User: The target is PTS sugar transporter subunit IIA from Georgenia: MTAQAGPDEAAGGVPVRASFLRAAEDWRDGVRAAARLLVDLGTADEAYVDACVSTVEEHGPYIVLTPGVALAHARAEPGTTTEGLAAVRLGEPVRFGHPTNDPVDVVLAFSSGGSHMEMIRAMGKALTGGLADRLREADDVTAAERALAEAVRHG

The starting binder is this nanobody: QVQLQESGGGLVQPGGSLRLSCAASGFLSSNDLLSWVRQAPGEGREWVSSISLEYGIKYYADSVKGRFTIARDNVKNTLYLLMDSLKSDDTAVYYCARLDILNVGDKSWGQGTQVTVSS

Modelled complex:
Amino acid sequence: MTAQAGPDEAAGGVPVRASFLRAAEDWRDGVRAAARLLVDLGTADEAYVDACVSTVEEHGPYIVLTPGVALAHARAEPGTTTEGLAAVRLGEPVRFGHPTNDPVDVVLAFSSGGSHMEMIRAMGKALTGGLADRLREADDVTAAERALAEAVRHG
Amino acid sequence: QVQLQESGGGLVQPGGSLRLSCAASGFLSSNDLLSWVRQAPGEGREWVSSISLEYGIKYYADSVKGRFTIARDNVKNTLYLLMDSLKSDDTAVYYCARLDILNVGDKSWGQGTQVTVSS
Repeated sequence: MTAQAGPDEAAGGVPVRASFLRAAEDWRDGVRAAARLLVDLGTADEAYVDACVSTVEEHGPYIVLTPGVALAHARAEPGTTTEGLAAVRLGEPVRFGHPTNDPVDVVLAFSSGGSHMEMIRAMGKALTGGLADRLREADDVTAAERALAEAVRHG
Repeated sequence: QVQLQESGGGLVQPGGSLRLSCAASGFLSSNDLLSWVRQAPGEGREWVSSISLEYGIKYYADSVKGRFTIARDNVKNTLYLLMDSLKSDDTAVYYCARLDILNVGDKSWGQGTQVTVSS
């Protein structure tokens, strides 16, 4: 029996995790690092990490939604994921091959227990509202995680 | 369910051109991303190009930029890949693929068409 409840109770919080890395070898390494934070949260498994990478391998860099920001997500086996949101901030940005939004220094990843649509829309609003800059400007991981939590709270 | 059928492959000399077609049967929505993916003998699949239907944004792998053009005919419900300046390492089976970007488990793949670049 794990207490995954956030500061304001289990029913109200999406688990979030952030990490700061100096560099990633390539976009695959960046995606894996972000998606693995969801495994650390217990909201996804290693198969989901692989799925996030293979989706980009099959369909290209469509997940680079705004300048410097990727939002990794994939289909999960039913019942193997719950809601979670992760971010990796890279000191050295990586190229995904996006025509206008490369290079990427913020790799977001999310998992969902149901529809991806609500999270994609929430992240679109959050990015328009400056989430990427808040993550870039965060002094430490705690500040970055606070920004992530605020991005999903009203969703 | 969307079904995809590729055509237009063949044998071509280096420097030549080909146009691949991918006919879609079934409903395509604005949330769909259409892609060309290729697989050379003994190698894994390599993404080539995509187009998002909502925004019309076109994406290209570095290996094909400037030589390949992706295009869509909404009336015919058909995706094209115009390949110019072909090289021997473009030899592969080319697949058309569809992904619903709001429900990434909703995928479709075609059967593939062979492109062979040989002198």

How does it sit on the target?

Expert: It gathers around target H59 and Y62, numbering each chain sequentially rather than by an antibody scheme. Binder L33 and L99 lie against both, while S35, W47 and S50 hydrogen-bond to H59. Binder Y59 covers target P61, Y62, H98 and P99. In the binder's CDR3 loop, L102 meets target M117 and I120, V104 rests along target H73 to R75, and K107 forms a salt bridge with target E58. All structures and binding effects here, however plausible, are computed rather than measured.

User: Does D106->G make this binder stickier to the target?

Expert: No, it is predicted to be about equally sticky. D106 in CDR3 has no lasting contact. Glycine only grazes target R75, and the backbone of binder I101 gains a hydrogen bond to target H73. The starting design remains the baseline, the best so far.

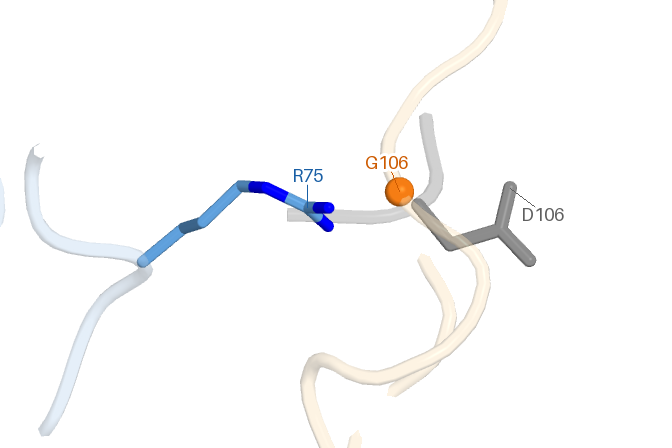
D106->G beside target R75, with the old side chain gray, the new one orange and target residues blue. Dashes in these pictures mark polar contacts in a single prediction; a bond that most other predictions lack is treated as absent in the text.

User: Would you expect Y59->K to destabilise the complex?

Expert: Yes, it is predicted to be severely destabilised. The CDR2 tyrosine spans a target patch of prolines and aromatic rings, which a flexible, charged lysine probably covers poorly. That is an inference, since this candidate cannot be placed reliably.

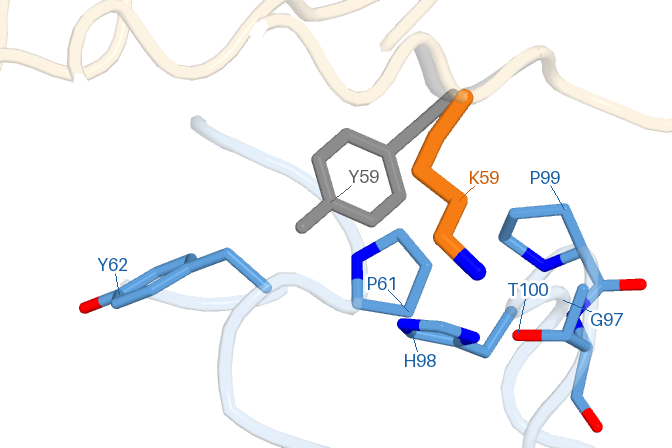
Y59->K laid onto the earlier pose, with target P61, Y62, H98 and P99.

User: Tell me if combining L53->D, L102->F, N103->D and K107->N compromises binding.

Expert: It doesn't; predicted binding strengthens, and this becomes the baseline. F102 keeps leucine's hydrophobic partners, target M117 and I120, perhaps covering them more fully. Binder residue 103, previously free, now brushes target H116. N107 gives up the salt bridge to target E58, and position 53 in CDR2 stays out of contact. No single mutation can take the credit.

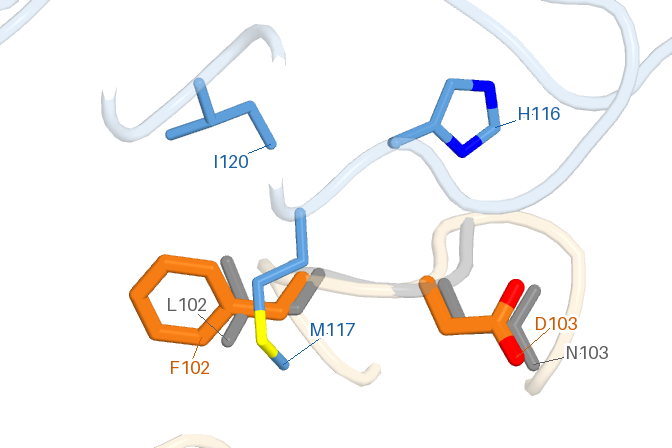
L102->F and N103->D with target H116, M117 and I120.

User: Classify the joint effect of L33->G, S50->T, Y59->I and V104->I on affinity: enhancing, neutral or detrimental?

Expert: Strongly detrimental, by prediction. In the baseline, L33, S50 and Y59 hold the region around target H59 and Y62, while V104 touches target H73 to R75 and H116. No dependable pose emerges for the candidate. Stripping away the leucine side chain and tyrosine ring may hollow out the interface, but the mutations' effects cannot be separated.

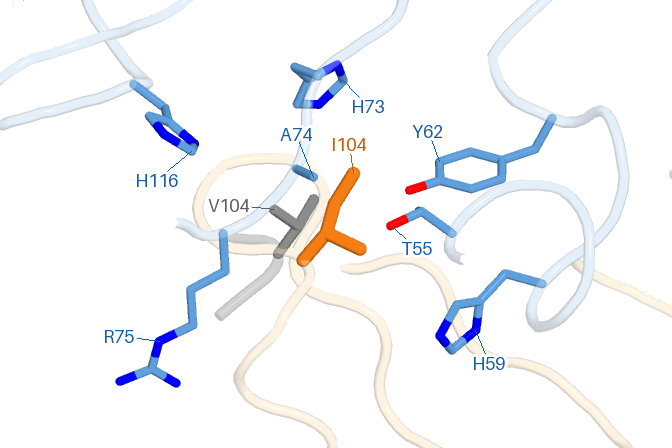
V104->I with target residues including H73, A74, R75 and H116.

User: Does S35->T make the binder stickier?

Expert: No, modelled stickiness is about the same, so serine stays. Threonine preserves this CDR1 position's hydrogen bond to target H59 and also presses against it, while binder V104 loses touch with target H73. The shared hydroxyl may be what matters.

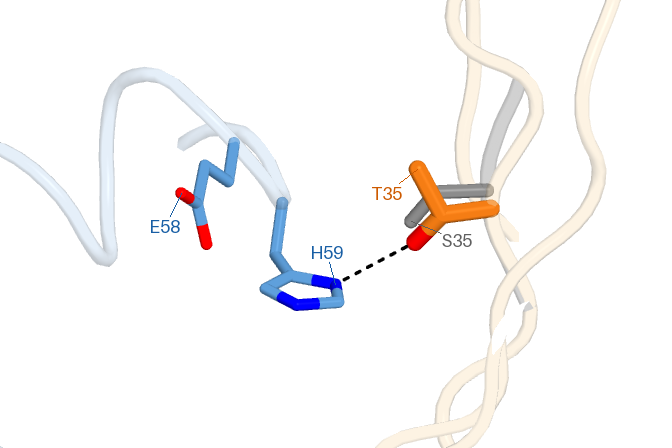
S35->T with target E58 and H59.

User: Would you expect R98->P to destabilise the complex?

Expert: Yes, a large loss of stability is predicted. Binder R98 only skims target H59, so direct contact hardly explains it, and the candidate's placement is uncertain. Proline restricts the backbone and removes an amide hydrogen, which could distort the base of CDR3.

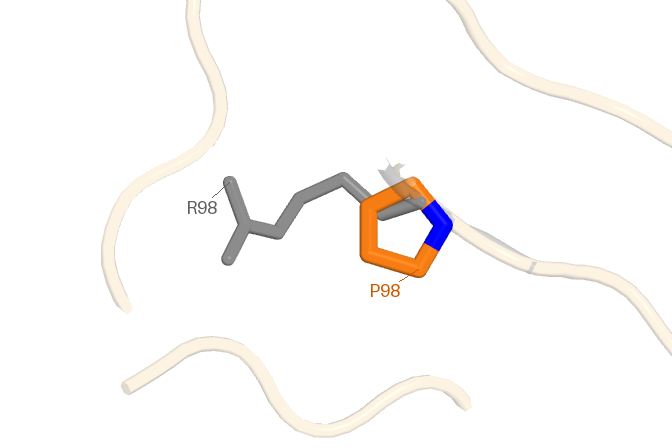
R98->P laid onto the earlier pose, with no target residue near enough to draw.

User: Tell me if L33->N compromises binding.

Expert: Yes, predicted binding is compromised. This CDR1 leucine lies against target H59 and Y62, whereas asparagine hydrogen-bonds to the H59 backbone. Binder S35 also loses its bond to target H59, and binder Y59 parts from target Y62. The polar contact seems a poor trade for hydrophobic packing.

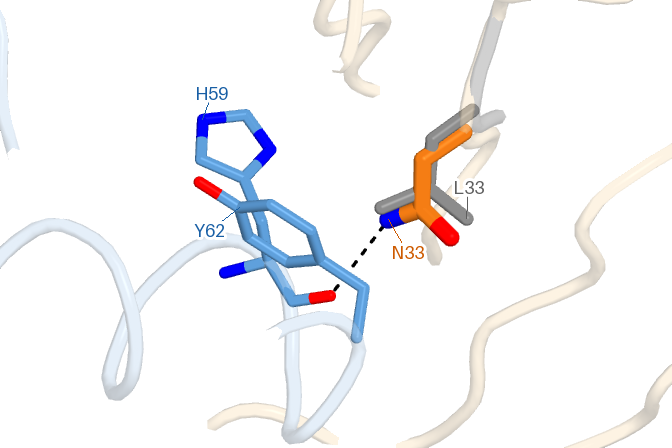
L33->N with target H59 and Y62.

User: Classify D106->G on the current baseline: enhancing, neutral or detrimental?

Expert: Enhancing for predicted affinity, so it joins the baseline. Again, an aspartate without a partner becomes a glycine that grazes target R75. This time binder S35, L99 and D103 settle against target H59, T55 and R75 respectively, while binder V104 stops resting on target H73 to R75. Glycine's flexibility may let the altered CDR3 reseat itself. A mutation that is neutral in one background can help in another.

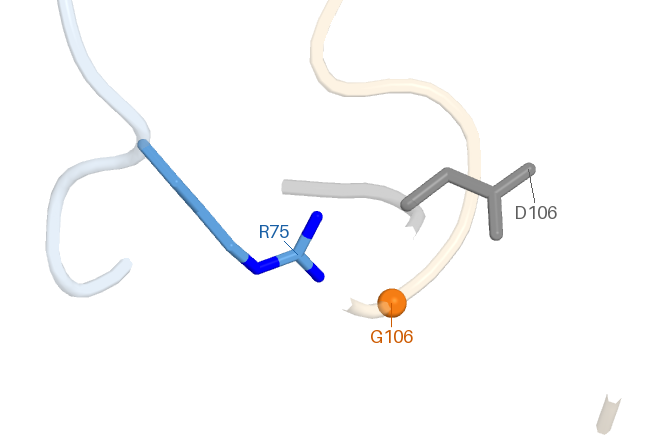
D106->G with target R75.

User: Does D103->Y make the binder stickier?

Expert: No, it is computed to be less sticky. D103 sits against target R75 and H116. Tyrosine keeps both, adds target H73 and A74, and hydrogen-bonds to the H73 backbone, although binder L99 leaves target T55. The extra contacts may not repay the loss of a negative charge beside the arginine.

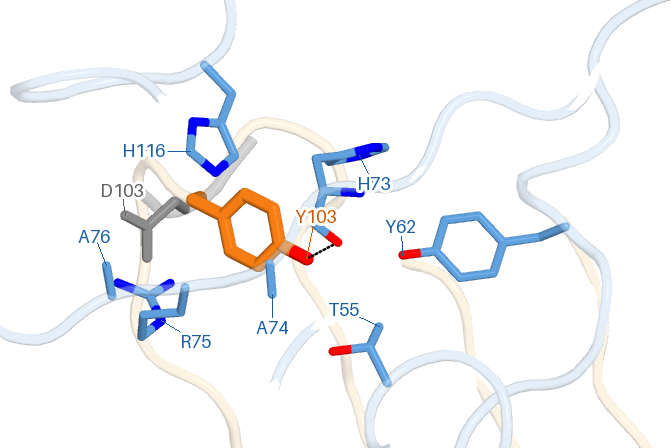
D103->Y with target residues including H73, A74, R75 and H116.

User: Would you expect D103->N to destabilise the complex?

Expert: Yes, the modelled complex is less stable. Asparagine lets go of target R75 and H116, and binder L99 loses target T55, despite a new backbone hydrogen bond between binder F102 and target H116. Since asparagine is nearly aspartate's shape, this reversal suggests that the charge matters.

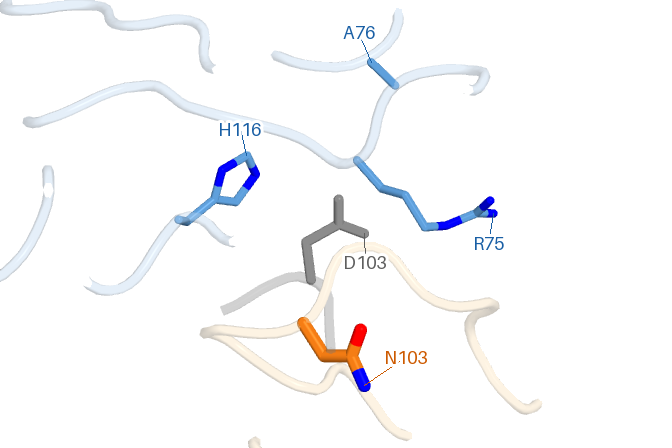
D103->N with target R75, A76 and H116.

User: Tell me if L33->Y, I57->F, Y59->G and F102->V together compromise binding.

Expert: Yes, binding is predicted to suffer badly. The mutations alter L33's fit against target H59 and Y62, enlarge I57 at the edge of target H98 and P99, and remove the rings of binder Y59 and F102. Crowding and lost packing are both plausible, but there is no trustworthy pose, and no mutation can be singled out.

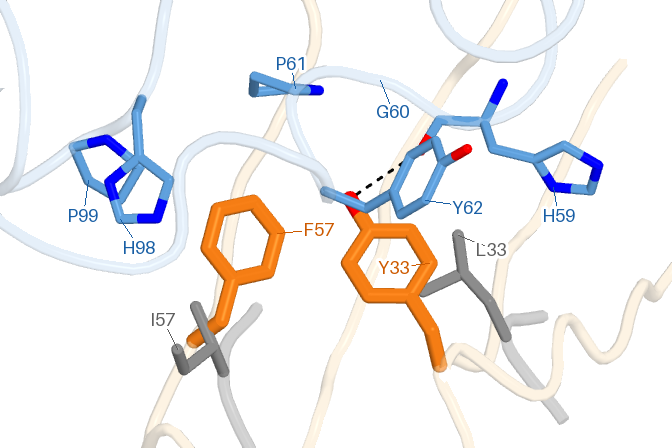
L33->Y and I57->F with target H59 to Y62, H98 and P99.

User: How would you classify Y55->F, K58->R, D103->E and N107->E together?

Expert: As detrimental to predicted affinity. In CDR2, F55 newly reaches target L65, and R58, like the lysine, only brushes target P99. E103 keeps aspartate's partners and bonds to the backbone of target R75. Previously free, binder residue 107 now hydrogen-bonds to target H59 but brings negative charge near target E58. Binder S35 and L99 lose their packing against target H59 and T55 respectively. Repulsion may contribute, though this candidate doesn't isolate it.

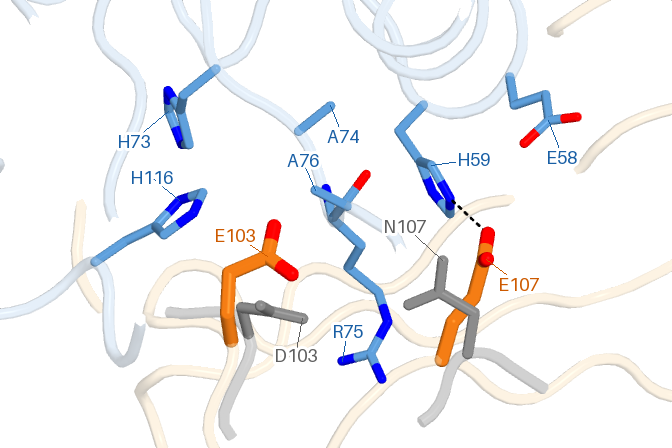
D103->E and N107->E with target residues including E58, H59, R75 and H116.

User: Is the binder stickier with S35->N?

Expert: No, it is expected to be much less sticky. Serine nestles against target H59 and hydrogen-bonds to it, while asparagine yields no convincing pose. Given that threonine is tolerated, this spot probably suits a small hydroxyl side chain better than a longer amide.

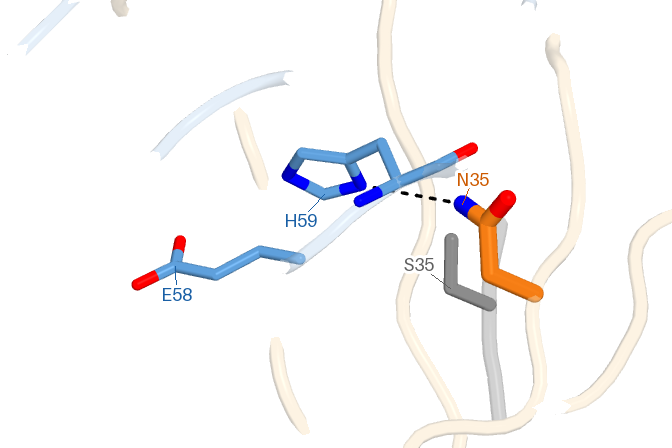
S35->N with target E58 and H59.

User: Would you expect E54->L to destabilise the complex?

Expert: No, it is predicted to stabilise it, and it enters the baseline. Neither side chain holds the target, so the effect looks indirect. Binder Y55 and I57 now lean on target L65 and P99 respectively, while binder L99 loses target T55 and binder I101 loses target Y62. CDR2 may be settling closer.

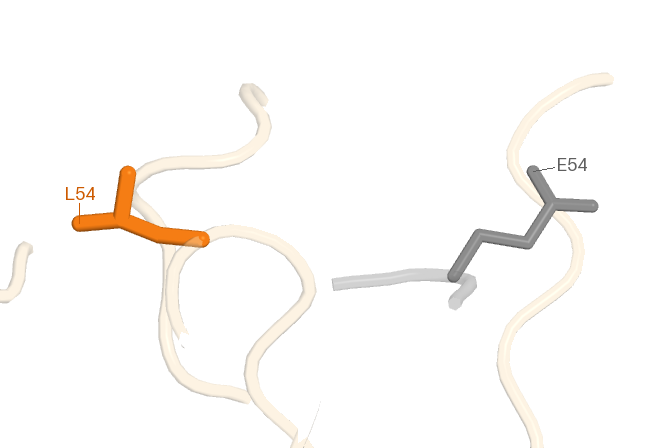
E54->L with the old binder laid onto the new pose and no target residue near enough to draw.

User: Tell me if L99->F compromises binding.

Expert: Yes, computed binding falls sharply. Phenylalanine keeps this CDR3 position's contacts with target H59 and Y62 and adds T55. Binder I101 regains target Y62, but the backbone of binder V104 loses its hydrogen bond to target R75. These contacts don't readily explain so large a drop; the ring may be too bulky.

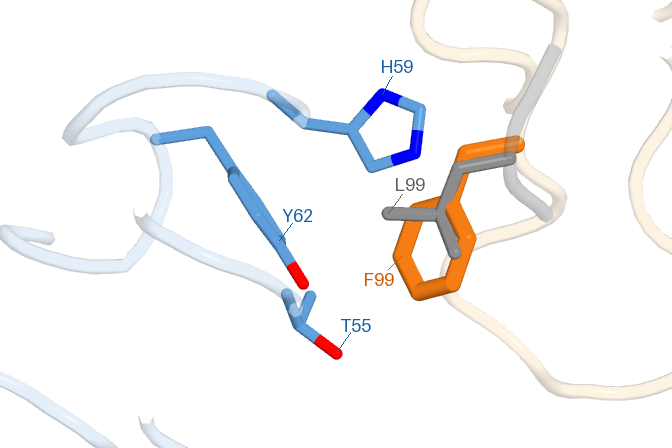
L99->F with target T55, H59 and Y62.

User: Is Y55->D enhancing, neutral or detrimental?

Expert: Highly detrimental to modelled affinity. The CDR2 tyrosine rests on target L65, whereas aspartate finds no stable partner, and binder I57 slips off target P99. A short, charged side chain seems ill suited to this hydrophobic surface.

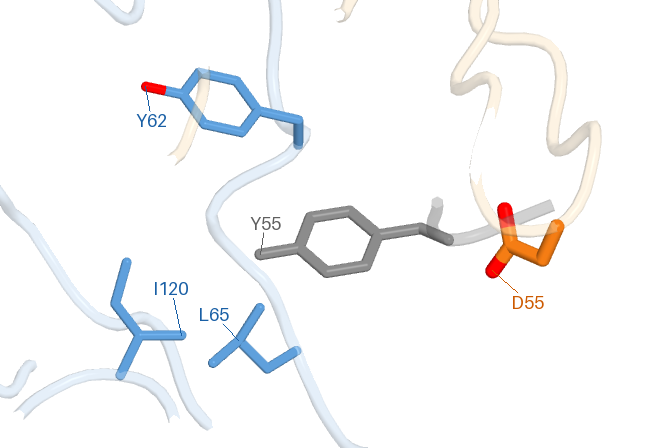
Y55->D with target Y62, L65 and I120.

User: Does L33->Q make the binder stickier?

Expert: No, the prediction is far less sticky. Glutamine still touches target Y62 but trades packing against H59 for a bond to its backbone. Binder D103 also loses its hydrogen bond to target H73 and its packing against A74 and R75. As with asparagine, an amide apparently cannot replace leucine here.

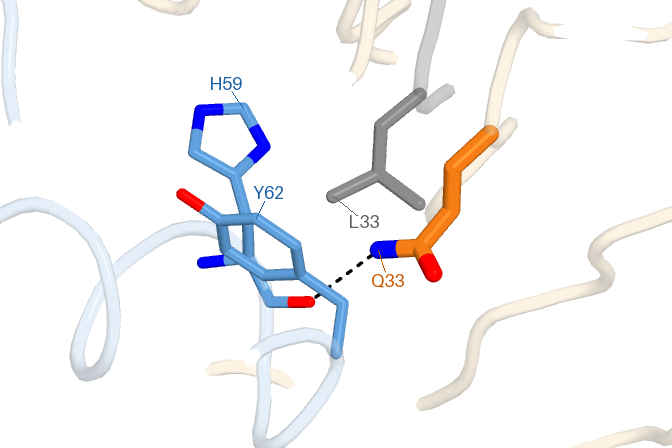
L33->Q with target H59 and Y62.

User: Which design is best overall?

Expert: The one carrying L53->D, E54->L, L102->F, N103->D, D106->G and K107->N. It is predicted to bind far better than the start, with a confidently modelled interface.

Its sequence is: QVQLQESGGGLVQPGGSLRLSCAASGFLSSNDLLSWVRQAPGEGREWVSSISDLYGIKYYADSVKGRFTIARDNVKNTLYLLMDSLKSDDTAVYYCARLDIFDVGGNSWGQGTQVTVSS

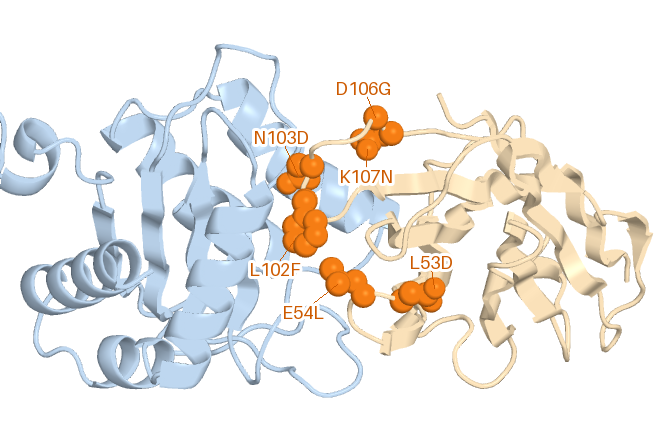
The whole final complex, with the target pale blue, the binder pale orange and side chains that differ from the start as orange spheres.

User: What does this target want from a binder?

Expert: The predictions favor a close fit around target H59 and Y62: leucines at binder 33 and 99, a small hydroxyl at 35, and W47 and S50 bonding to the H59 backbone. Binder Y59 supplies a ring for target P61, Y62, H98 and P99, while binder Y55 and I57 extend the hydrophobic cover, apparently helped by leucine at 54.

In CDR3, they favor aspartate at 103, which in the best design lies against target R75 and hydrogen-bonds to H73, H116 and the A74 backbone. Glycine at 106 suits that version of the loop, and hydrophobic F102 covers target M117 and I120, though its own contribution is untested.

They disfavor amides at binder 33, 35 or 103, extra bulk at 99 or 103, proline at 98, and charged replacements for the rings at 55 and 59.